# Editing a minibinder against an N-alpha-acetyltransferase

The target was an N-alpha-acetyltransferase from unclassified Candidatus Methanoperedenaceae.

Target sequence: MEIEKEAFSEHNPYLYMQFYESNADTFLVASYRGNILGFVVGLQLSDLGKIFSISVRKGYRGMGIGGMLLESLIRIFHEMGLSGVCLEVRESNYRARRFYERHGFIQIGLRQNYYNDGENALLMGRIL

Starting minibinder sequence: MLPGVTVEAPPSKRDPSVKKIIAKIYFKAKRHGVPLGFNPSLIDPENGLEAIEEFEEINDADD

This is the structural model for those sequences.
Amino acid sequence: MEIEKEAFSEHNPYLYMQFYESNADTFLVASYRGNILGFVVGLQLSDLGKIFSISVRKGYRGMGIGGMLLESLIRIFHEMGLSGVCLEVRESNYRARRFYERHGFIQIGLRQNYYNDGENALLMGRIL
Amino acid sequence: MLPGVTVEAPPSKRDPSVKKIIAKIYFKAKRHGVPLGFNPSLIDPENGLEAIEEFEEINDADD
């Protein structure tokens, strides 16, 4: 899917409201005793879900929080009736690649020069 | 395996922690040209900087 960045991000402030309101079901946080330890943001792109952002509080990586966030979002995508889930990671980010592979994702493509420094993005996906 | 950790919808969108997270999401979307529709009046750049320092992005980082 191609994205027209300037047309949406700067000329339509109502898209900002739409993101928060229309993606509320696919915006999740991991919490412990009232503290947010991580979050995940999903998008629906036709019949596919996309993992747009998944982040864990610094110092809390390696404790399973990312996996909890990921599987919770995937369950929501499945309940929405979507056919699959996809995402991009840096080609050199072997830790993230292994993380997604442990969660049933496979490599399905490559996007050349995706990042600002020219690095490629590996496209990964999981059928639902 | 973290007893007591729950995954749920965020608290109020006016919650200070949620505002930081939204600011981080906004700057990522802007950097990648993704049209997620962000109201600039709700984005304080300092919140974005704090969230970038507090949270490590799995997809874009080496960790």
């Amino acid at each position: 899917m191609e994205i027209e960045k300037e047309a949406f991000s700067e000329h339509n402030p109502y898209l900002y409201m739409q993101f928060y309101e229309s993606n509320a079901d696919t915006f999740l946080v991991a919490s412990y005793r009232g503290n947010i330890l991580g979050f995940v943001v999903g998008l629906q792109l036709s019949d596919l879900g996309k993992i747009f952002s998944i982040s864990v509080r610094k110092g809390y990586r390696g404790m399973g929080i990312g996996g909890m966030l990921l599987e919770s979002l995937i369950r929501i995508f499945h309940e929405m009736g979507l056919s699959g889930v996809c995402l991009e990671v840096r080609e050199s980010n072997y830790r993230a690649r292994r993380f997604y592979e442990r969660h049933g994702f496979i490599q399905i493509g490559l996007r050349q020069n995706y990042y600002n420094d020219g690095e490629n993005a590996l496209l990964m996906g999981r059928i639902l | 395996m973290l007893p007591g950790v729950t995954v749920e919808a965020p608290p109020s969108k006016r919650d200070p922690s949620v505002k930081k997270i939204i600011a981080k999401i906004y700057f990522k979307a802007k950097r990648h040209g993704v049209p997620l529709g962000f109201n600039p009046s709700l984005i304080d750049p300092e919140n974005g900087l704090e969230a970038i320092e507090e949270f490590e992005e799995i997809n874009d980082a080496d960790d």

Every structure and every judgment of binding here came from computation, not experiment.

## Variant 1: Ile21Met

Ile21Met, in the binder's first helix, had lower predicted affinity than the starting design, which remained the baseline. Isoleucine sat against target Phe27, Ile36 and Phe39. Methionine kept these and reached target Val29, while binder Lys24 traded its contact with Phe39 for a hydrogen bond to target Ser55. A compact, branched side chain may have suited this hydrophobic patch better than a long, flexible one.

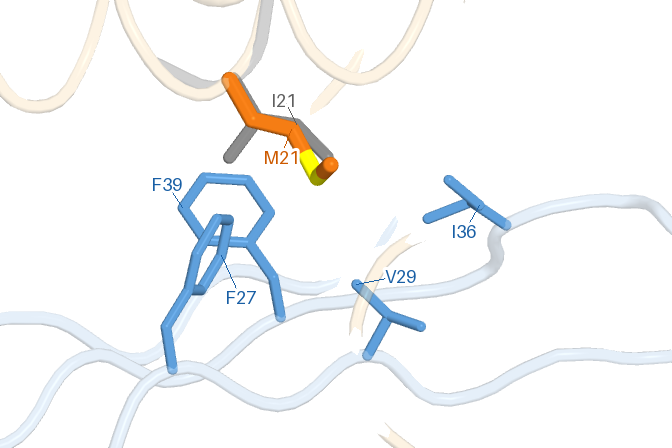
Ile21Met, with the old side chain in gray, the new one in orange, and target Phe27, Val29, Ile36 and Phe39 in blue. Each close-up shows one of several predicted models, with close polar atoms joined by dashes; the text goes by what most predictions agree on, which may be fewer bonds.

## Variant 2: Asp63Trp

Asp63Trp left predicted affinity about the same and was not kept. Neither residue made a lasting contact with the target from the binder's C-terminus, so the large aromatic ring apparently found no surface to bury itself against.

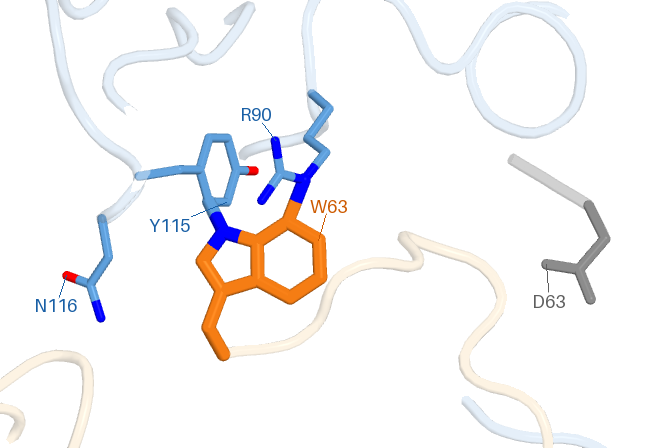
Asp63Trp near target Arg90, Tyr115 and Asn116, with the old binder overlaid on the new pose.

## Variant 3: Asn39Leu

The calculation disfavored Asn39Leu, and it was dropped. This binder loop residue switched partners from target Tyr16 to Leu43. Binder Lys13 and Ile22 also lost target Tyr20, and binder His32 lost target Tyr114. The new hydrophobic pairing seemed not to repay the contacts surrendered on these aromatic residues.

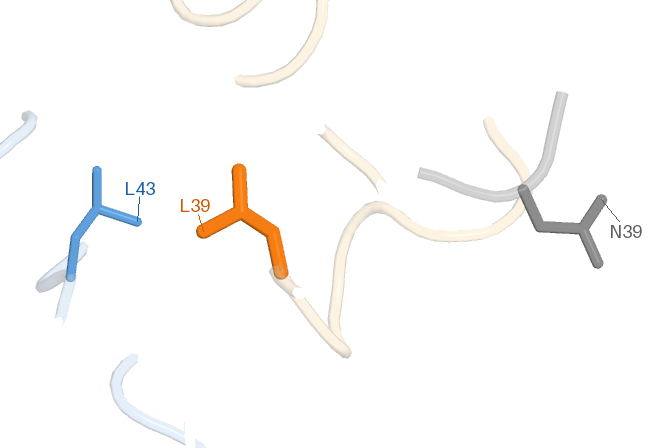
Asn39Leu and target Leu43, with the old binder overlaid on the new pose.

## Variant 4: Asp60Glu

Asp60Glu was expected to bind about as well as the baseline, which stayed in place. In the binder's C-terminal loop, aspartate hydrogen-bonded to target Tyr115, whereas the longer glutamate only grazed target Asn93. That hydrogen bond therefore appeared dispensable.

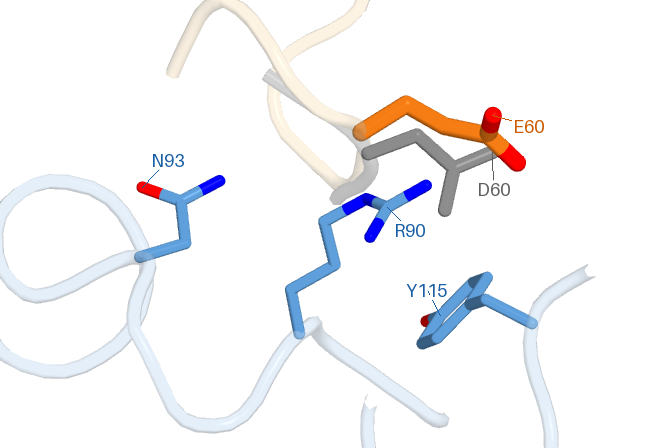
Asp60Glu with target Arg90, Asn93 and Tyr115.

## Variant 5: Val7Tyr

Val7Tyr was expected to be a weaker binder and was set aside. From the binder's first strand, valine nestled among target Leu28, Ala30, Met68, Leu69 and Ser72. Tyrosine gained target Ile65 but lost Leu28 and Ser72, and binder Lys13 and Ile22 lost target Tyr20. The polar hydroxyl may have been poorly accommodated in this mostly nonpolar site.

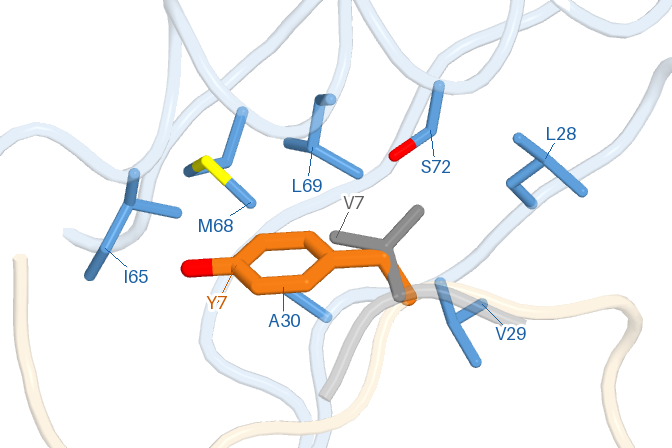
Val7Tyr among target Leu28, Ala30, Ile65, Met68, Leu69 and Ser72.

## Variant 6: Lys24Arg

Predicted affinity was lower with Lys24Arg, so lysine stayed. In the binder's first helix, lysine lay against target Phe39, while arginine only brushed Phe39 and Ser55. A salt bridge appeared between binder Asp62 and target Arg90, but contacts with target Tyr16 and Tyr20 thinned. Since the charge was unchanged, the likely difference was shape, with lysine's slim chain fitting the ring better than a broad guanidinium group.

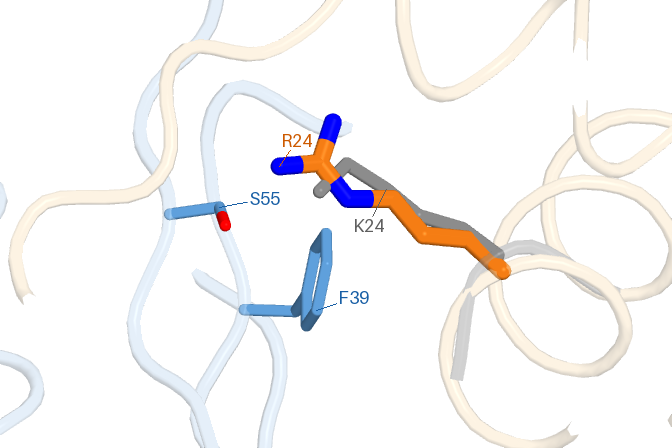
Lys24Arg beside target Phe39 and Ser55.

## Variant 7: Ser17Gln

Predicted affinity was higher with Ser17Gln, which became the baseline. Serine, in the binder's first helix, scarcely reached target Ile36. Glutamine rested against it and hydrogen-bonded to the backbone of target Gly34 and Ile36, as well as to target Arg57. Its extra length probably carried a polar group across a gap that serine could not span, and an amide can both donate and accept hydrogen bonds.

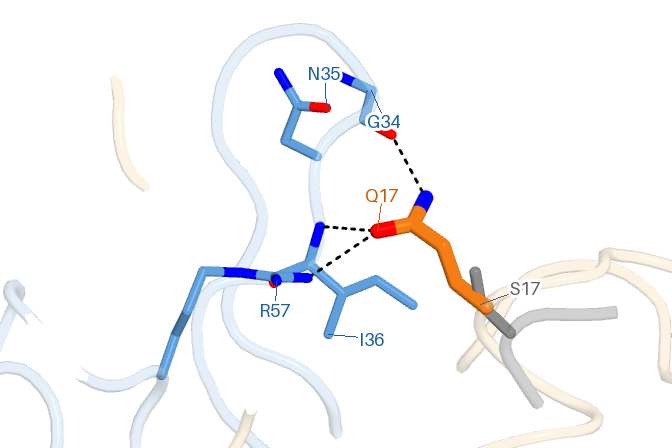
Ser17Gln with target Gly34, Asn35, Ile36 and Arg57.

## Variant 8: Glu8Gln

Glu8Gln made little difference to the predicted affinity of the new baseline and was not adopted. This residue of the binder's first strand lost a hydrogen bond to target Ser31 but kept its backbone pairing with target Val29. The pairing, which needs no side-chain charge, was probably the more important interaction.

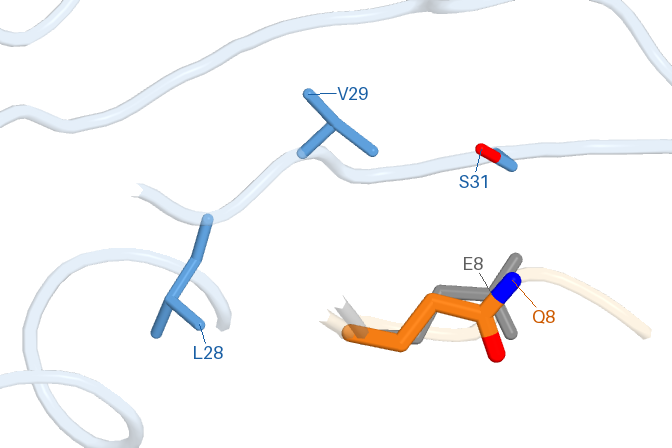
Glu8Gln alongside target Leu28, Val29 and Ser31.

## Variant 9: Asn59His

Asn59His was disfavored by the calculation and discarded. In the binder's C-terminal loop, both residues touched target Val89 and Tyr100, hydrogen-bonded to Tyr100, and bonded through their backbone to target Asn93. These unchanged local contacts did not explain the result, although at the other end of the chain binder Leu2 exchanged target Ile65 and Met68 for Tyr60.

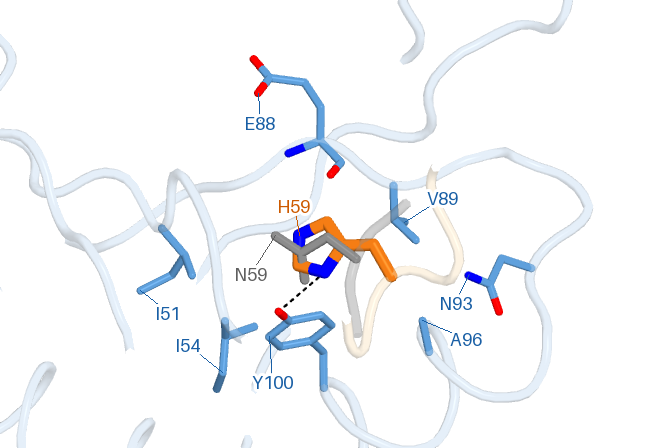
Asn59His among target residues including Val89, Asn93 and Tyr100.

## Variant 10: Ile52Glu

Ile52Glu was favored by the calculation and joined Ser17Gln in the baseline. From the binder's second helix, both side chains made only glancing contact with target Lys58, though binder Glu56 now settled against that lysine. Replacing a hydrophobic group with a negative charge near a positive one may have helped electrostatically, but no salt bridge from Glu52 appeared to confirm this.

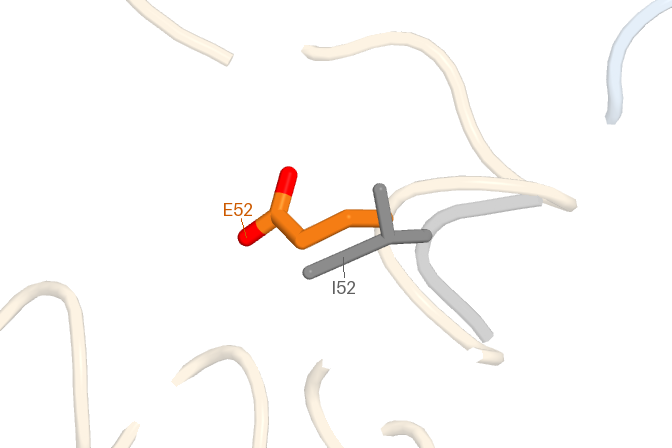
Ile52Glu, with no target residue close enough to be drawn.

## Variant 11: Thr6Val

With Thr6Val, predicted affinity was essentially unchanged, and threonine stayed. Either residue in the binder's first strand made the same backbone hydrogen bond with target Ser31. Both are beta-branched and suit a strand, and the hydroxyl seemed to add little.

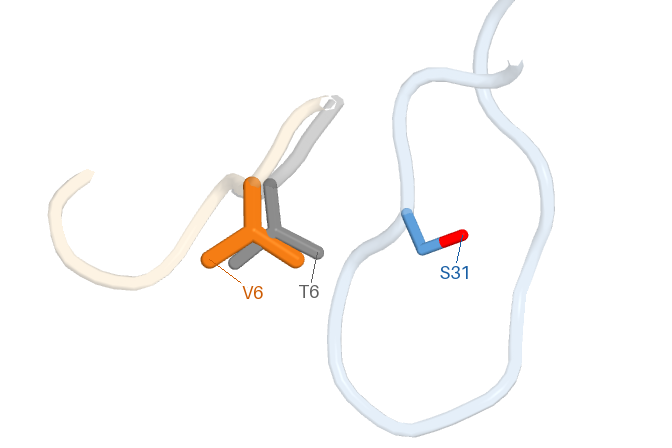
Thr6Val next to target Ser31.

## Variant 12: Leu2Ile

The calculation neither favored nor disfavored Leu2Ile, so it was not carried forward. In the binder's N-terminal loop, leucine leaned on target Met63, and isoleucine extended this to Gly64, Ile65 and Met68. The wider footprint may have counted for little so near a potentially mobile chain end.

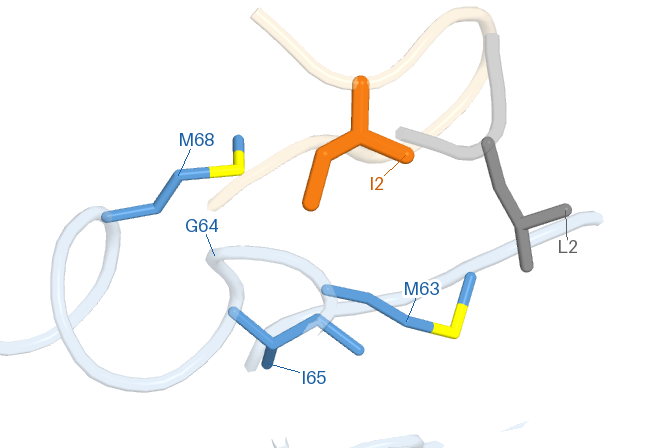
Leu2Ile with target Met63, Gly64, Ile65 and Met68, the old binder overlaid on the new pose.

## Variant 13: Val7Phe

Val7Phe roughly matched the baseline in predicted affinity, and valine was retained. Like tyrosine, phenylalanine kept target Ala30, Met68 and Leu69 while losing Leu28 and Ser72, so neither ring size nor those losses alone readily explained tyrosine's result. The comparison pointed to the hydroxyl, or to the target Tyr20 contacts lost only with tyrosine, though the two variants came from different baselines.

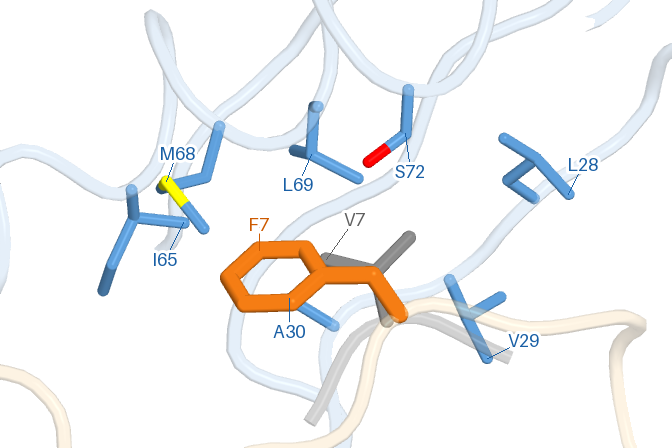
Val7Phe among target Leu28, Ala30, Ile65, Met68, Leu69 and Ser72.

## Variant 14: His32Glu

His32Glu was expected to be neither a stronger nor a weaker binder and was left out. Histidine, late in the binder's first helix, lay against target Tyr114 and Tyr115, whereas glutamate merely skimmed target Phe52. Binder Lys28 also lost its hydrogen bond to Phe52. New backbone hydrogen bonds, from binder Leu36 to target Phe19 and binder Glu52 to target Lys58, may have compensated.

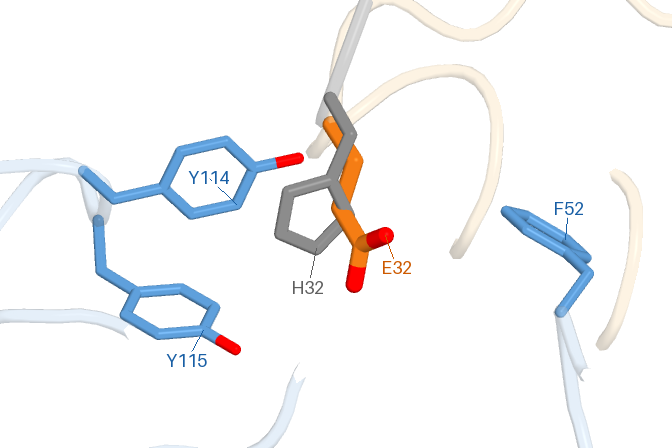
His32Glu with target Phe52, Tyr114 and Tyr115.

## Variant 15: Lys28Gln

Lys28Gln lowered predicted affinity and was not kept. In the binder's first helix, glutamine preserved lysine's contact with target Phe52 and the hydrogen bond to its backbone, and added a bond to target Ser53. The contacts thus did not account for the decline; lysine's charge or longer aliphatic chain may have mattered.

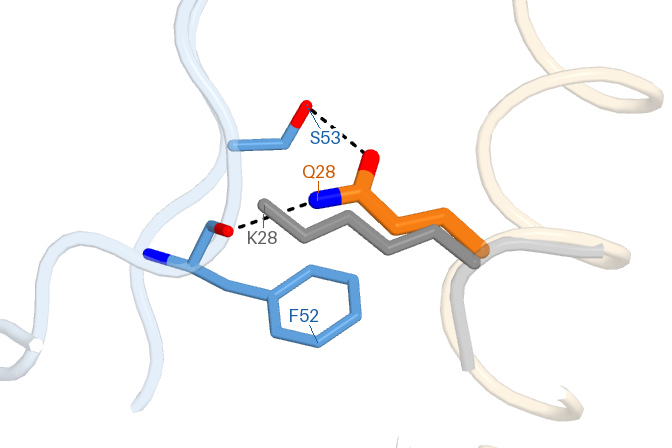
Lys28Gln beside target Phe52 and Ser53.

## Variant 16: Ile22Leu

Ile22Leu held predicted affinity about level, leaving the baseline as it was. Isoleucine in the binder's first helix touched target Tyr20 and Phe27, and leucine kept only Phe27. Losing this residue's contact with Tyr20 apparently cost little by itself.

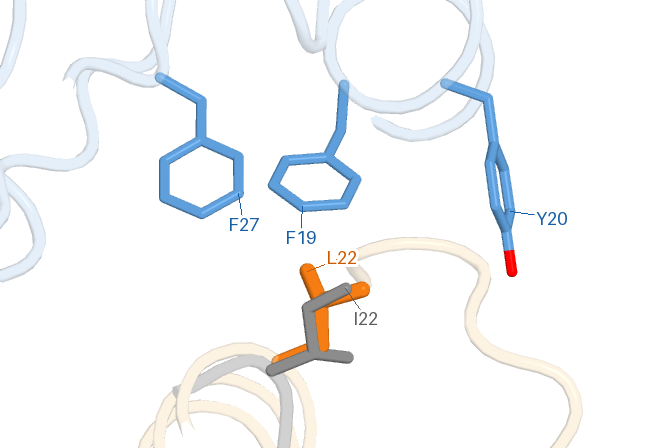
Ile22Leu with target Phe19, Tyr20 and Phe27.

## Variant 17: Tyr26Ser

Tyr26Ser was expected to be a weaker binder, and tyrosine stayed. Neither residue consistently touched the target from the binder's first helix. Elsewhere, binder Glu8 lost its hydrogen bond to target Ser31 and binder Phe38 gained target Tyr20. Direct contacts offered no clear explanation, but the tyrosine may have supported the binder's own fold.

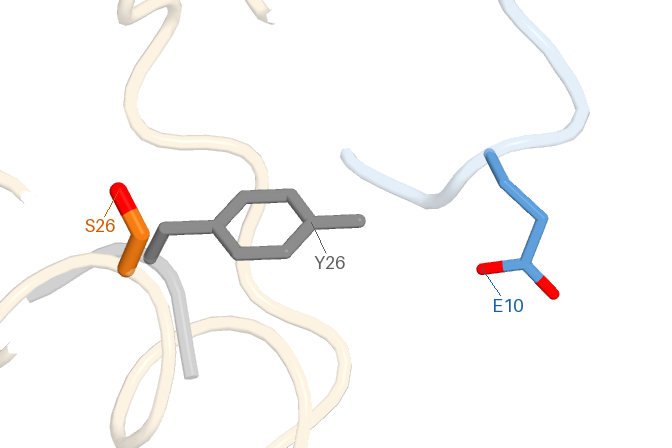
Tyr26Ser with target Glu10.

## The final design: Ser17Gln + Ile52Glu

The best design overall carried Ser17Gln + Ile52Glu. Its predicted affinity was higher than that of the starting design, and its interface was modelled with confidence.

Final sequence: MLPGVTVEAPPSKRDPQVKKIIAKIYFKAKRHGVPLGFNPSLIDPENGLEAEEEFEEINDADD

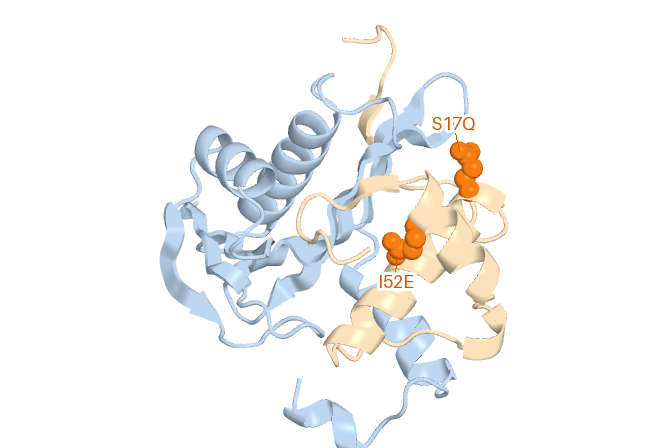
The whole final complex, with the target in pale blue, the binder in pale orange, and the Ser17Gln + Ile52Glu side chains as orange spheres.

## What the predictions favored against this target

The modelled interface centered on a hydrophobic helix face, with binder Ile21, Ile22, Ile25 and Ala29 covering a patch built around target Phe27, Phe39 and Phe52. Along that helix, the predictions favored isoleucine over methionine at position 21, lysine at 24 and 28, and glutamine at 17, long enough to reach the backbone of target Gly34 and Ile36. They also favored glutamate at binder position 52, near target Lys58.

Backbone pairing flanked this core: binder Thr6 and Glu8 with target Ser31 and Val29, and binder Glu54, Glu56 and Ile58 with target Lys58, Val56 and Ile54. Binder Phe55 and Ile58 supplied hydrophobic contacts, and Glu54 and Glu56 formed salt bridges with target Arg57 and Arg61, though none of these four was edited. A nonpolar valine or phenylalanine suited binder position 7, and asparagine was preferred to the alternatives tried at 39 and 59.

On the binder, the predictions argued against tyrosine at 7, leucine at 39, histidine at 59, shrinking Tyr26 to serine, and the seemingly mild edits tried at 21, 24 and 28. Edits at 2, 6, 8, 22, 32, 60 and 63 were tolerated without benefit, and added contacts alone were no reliable sign of higher predicted affinity.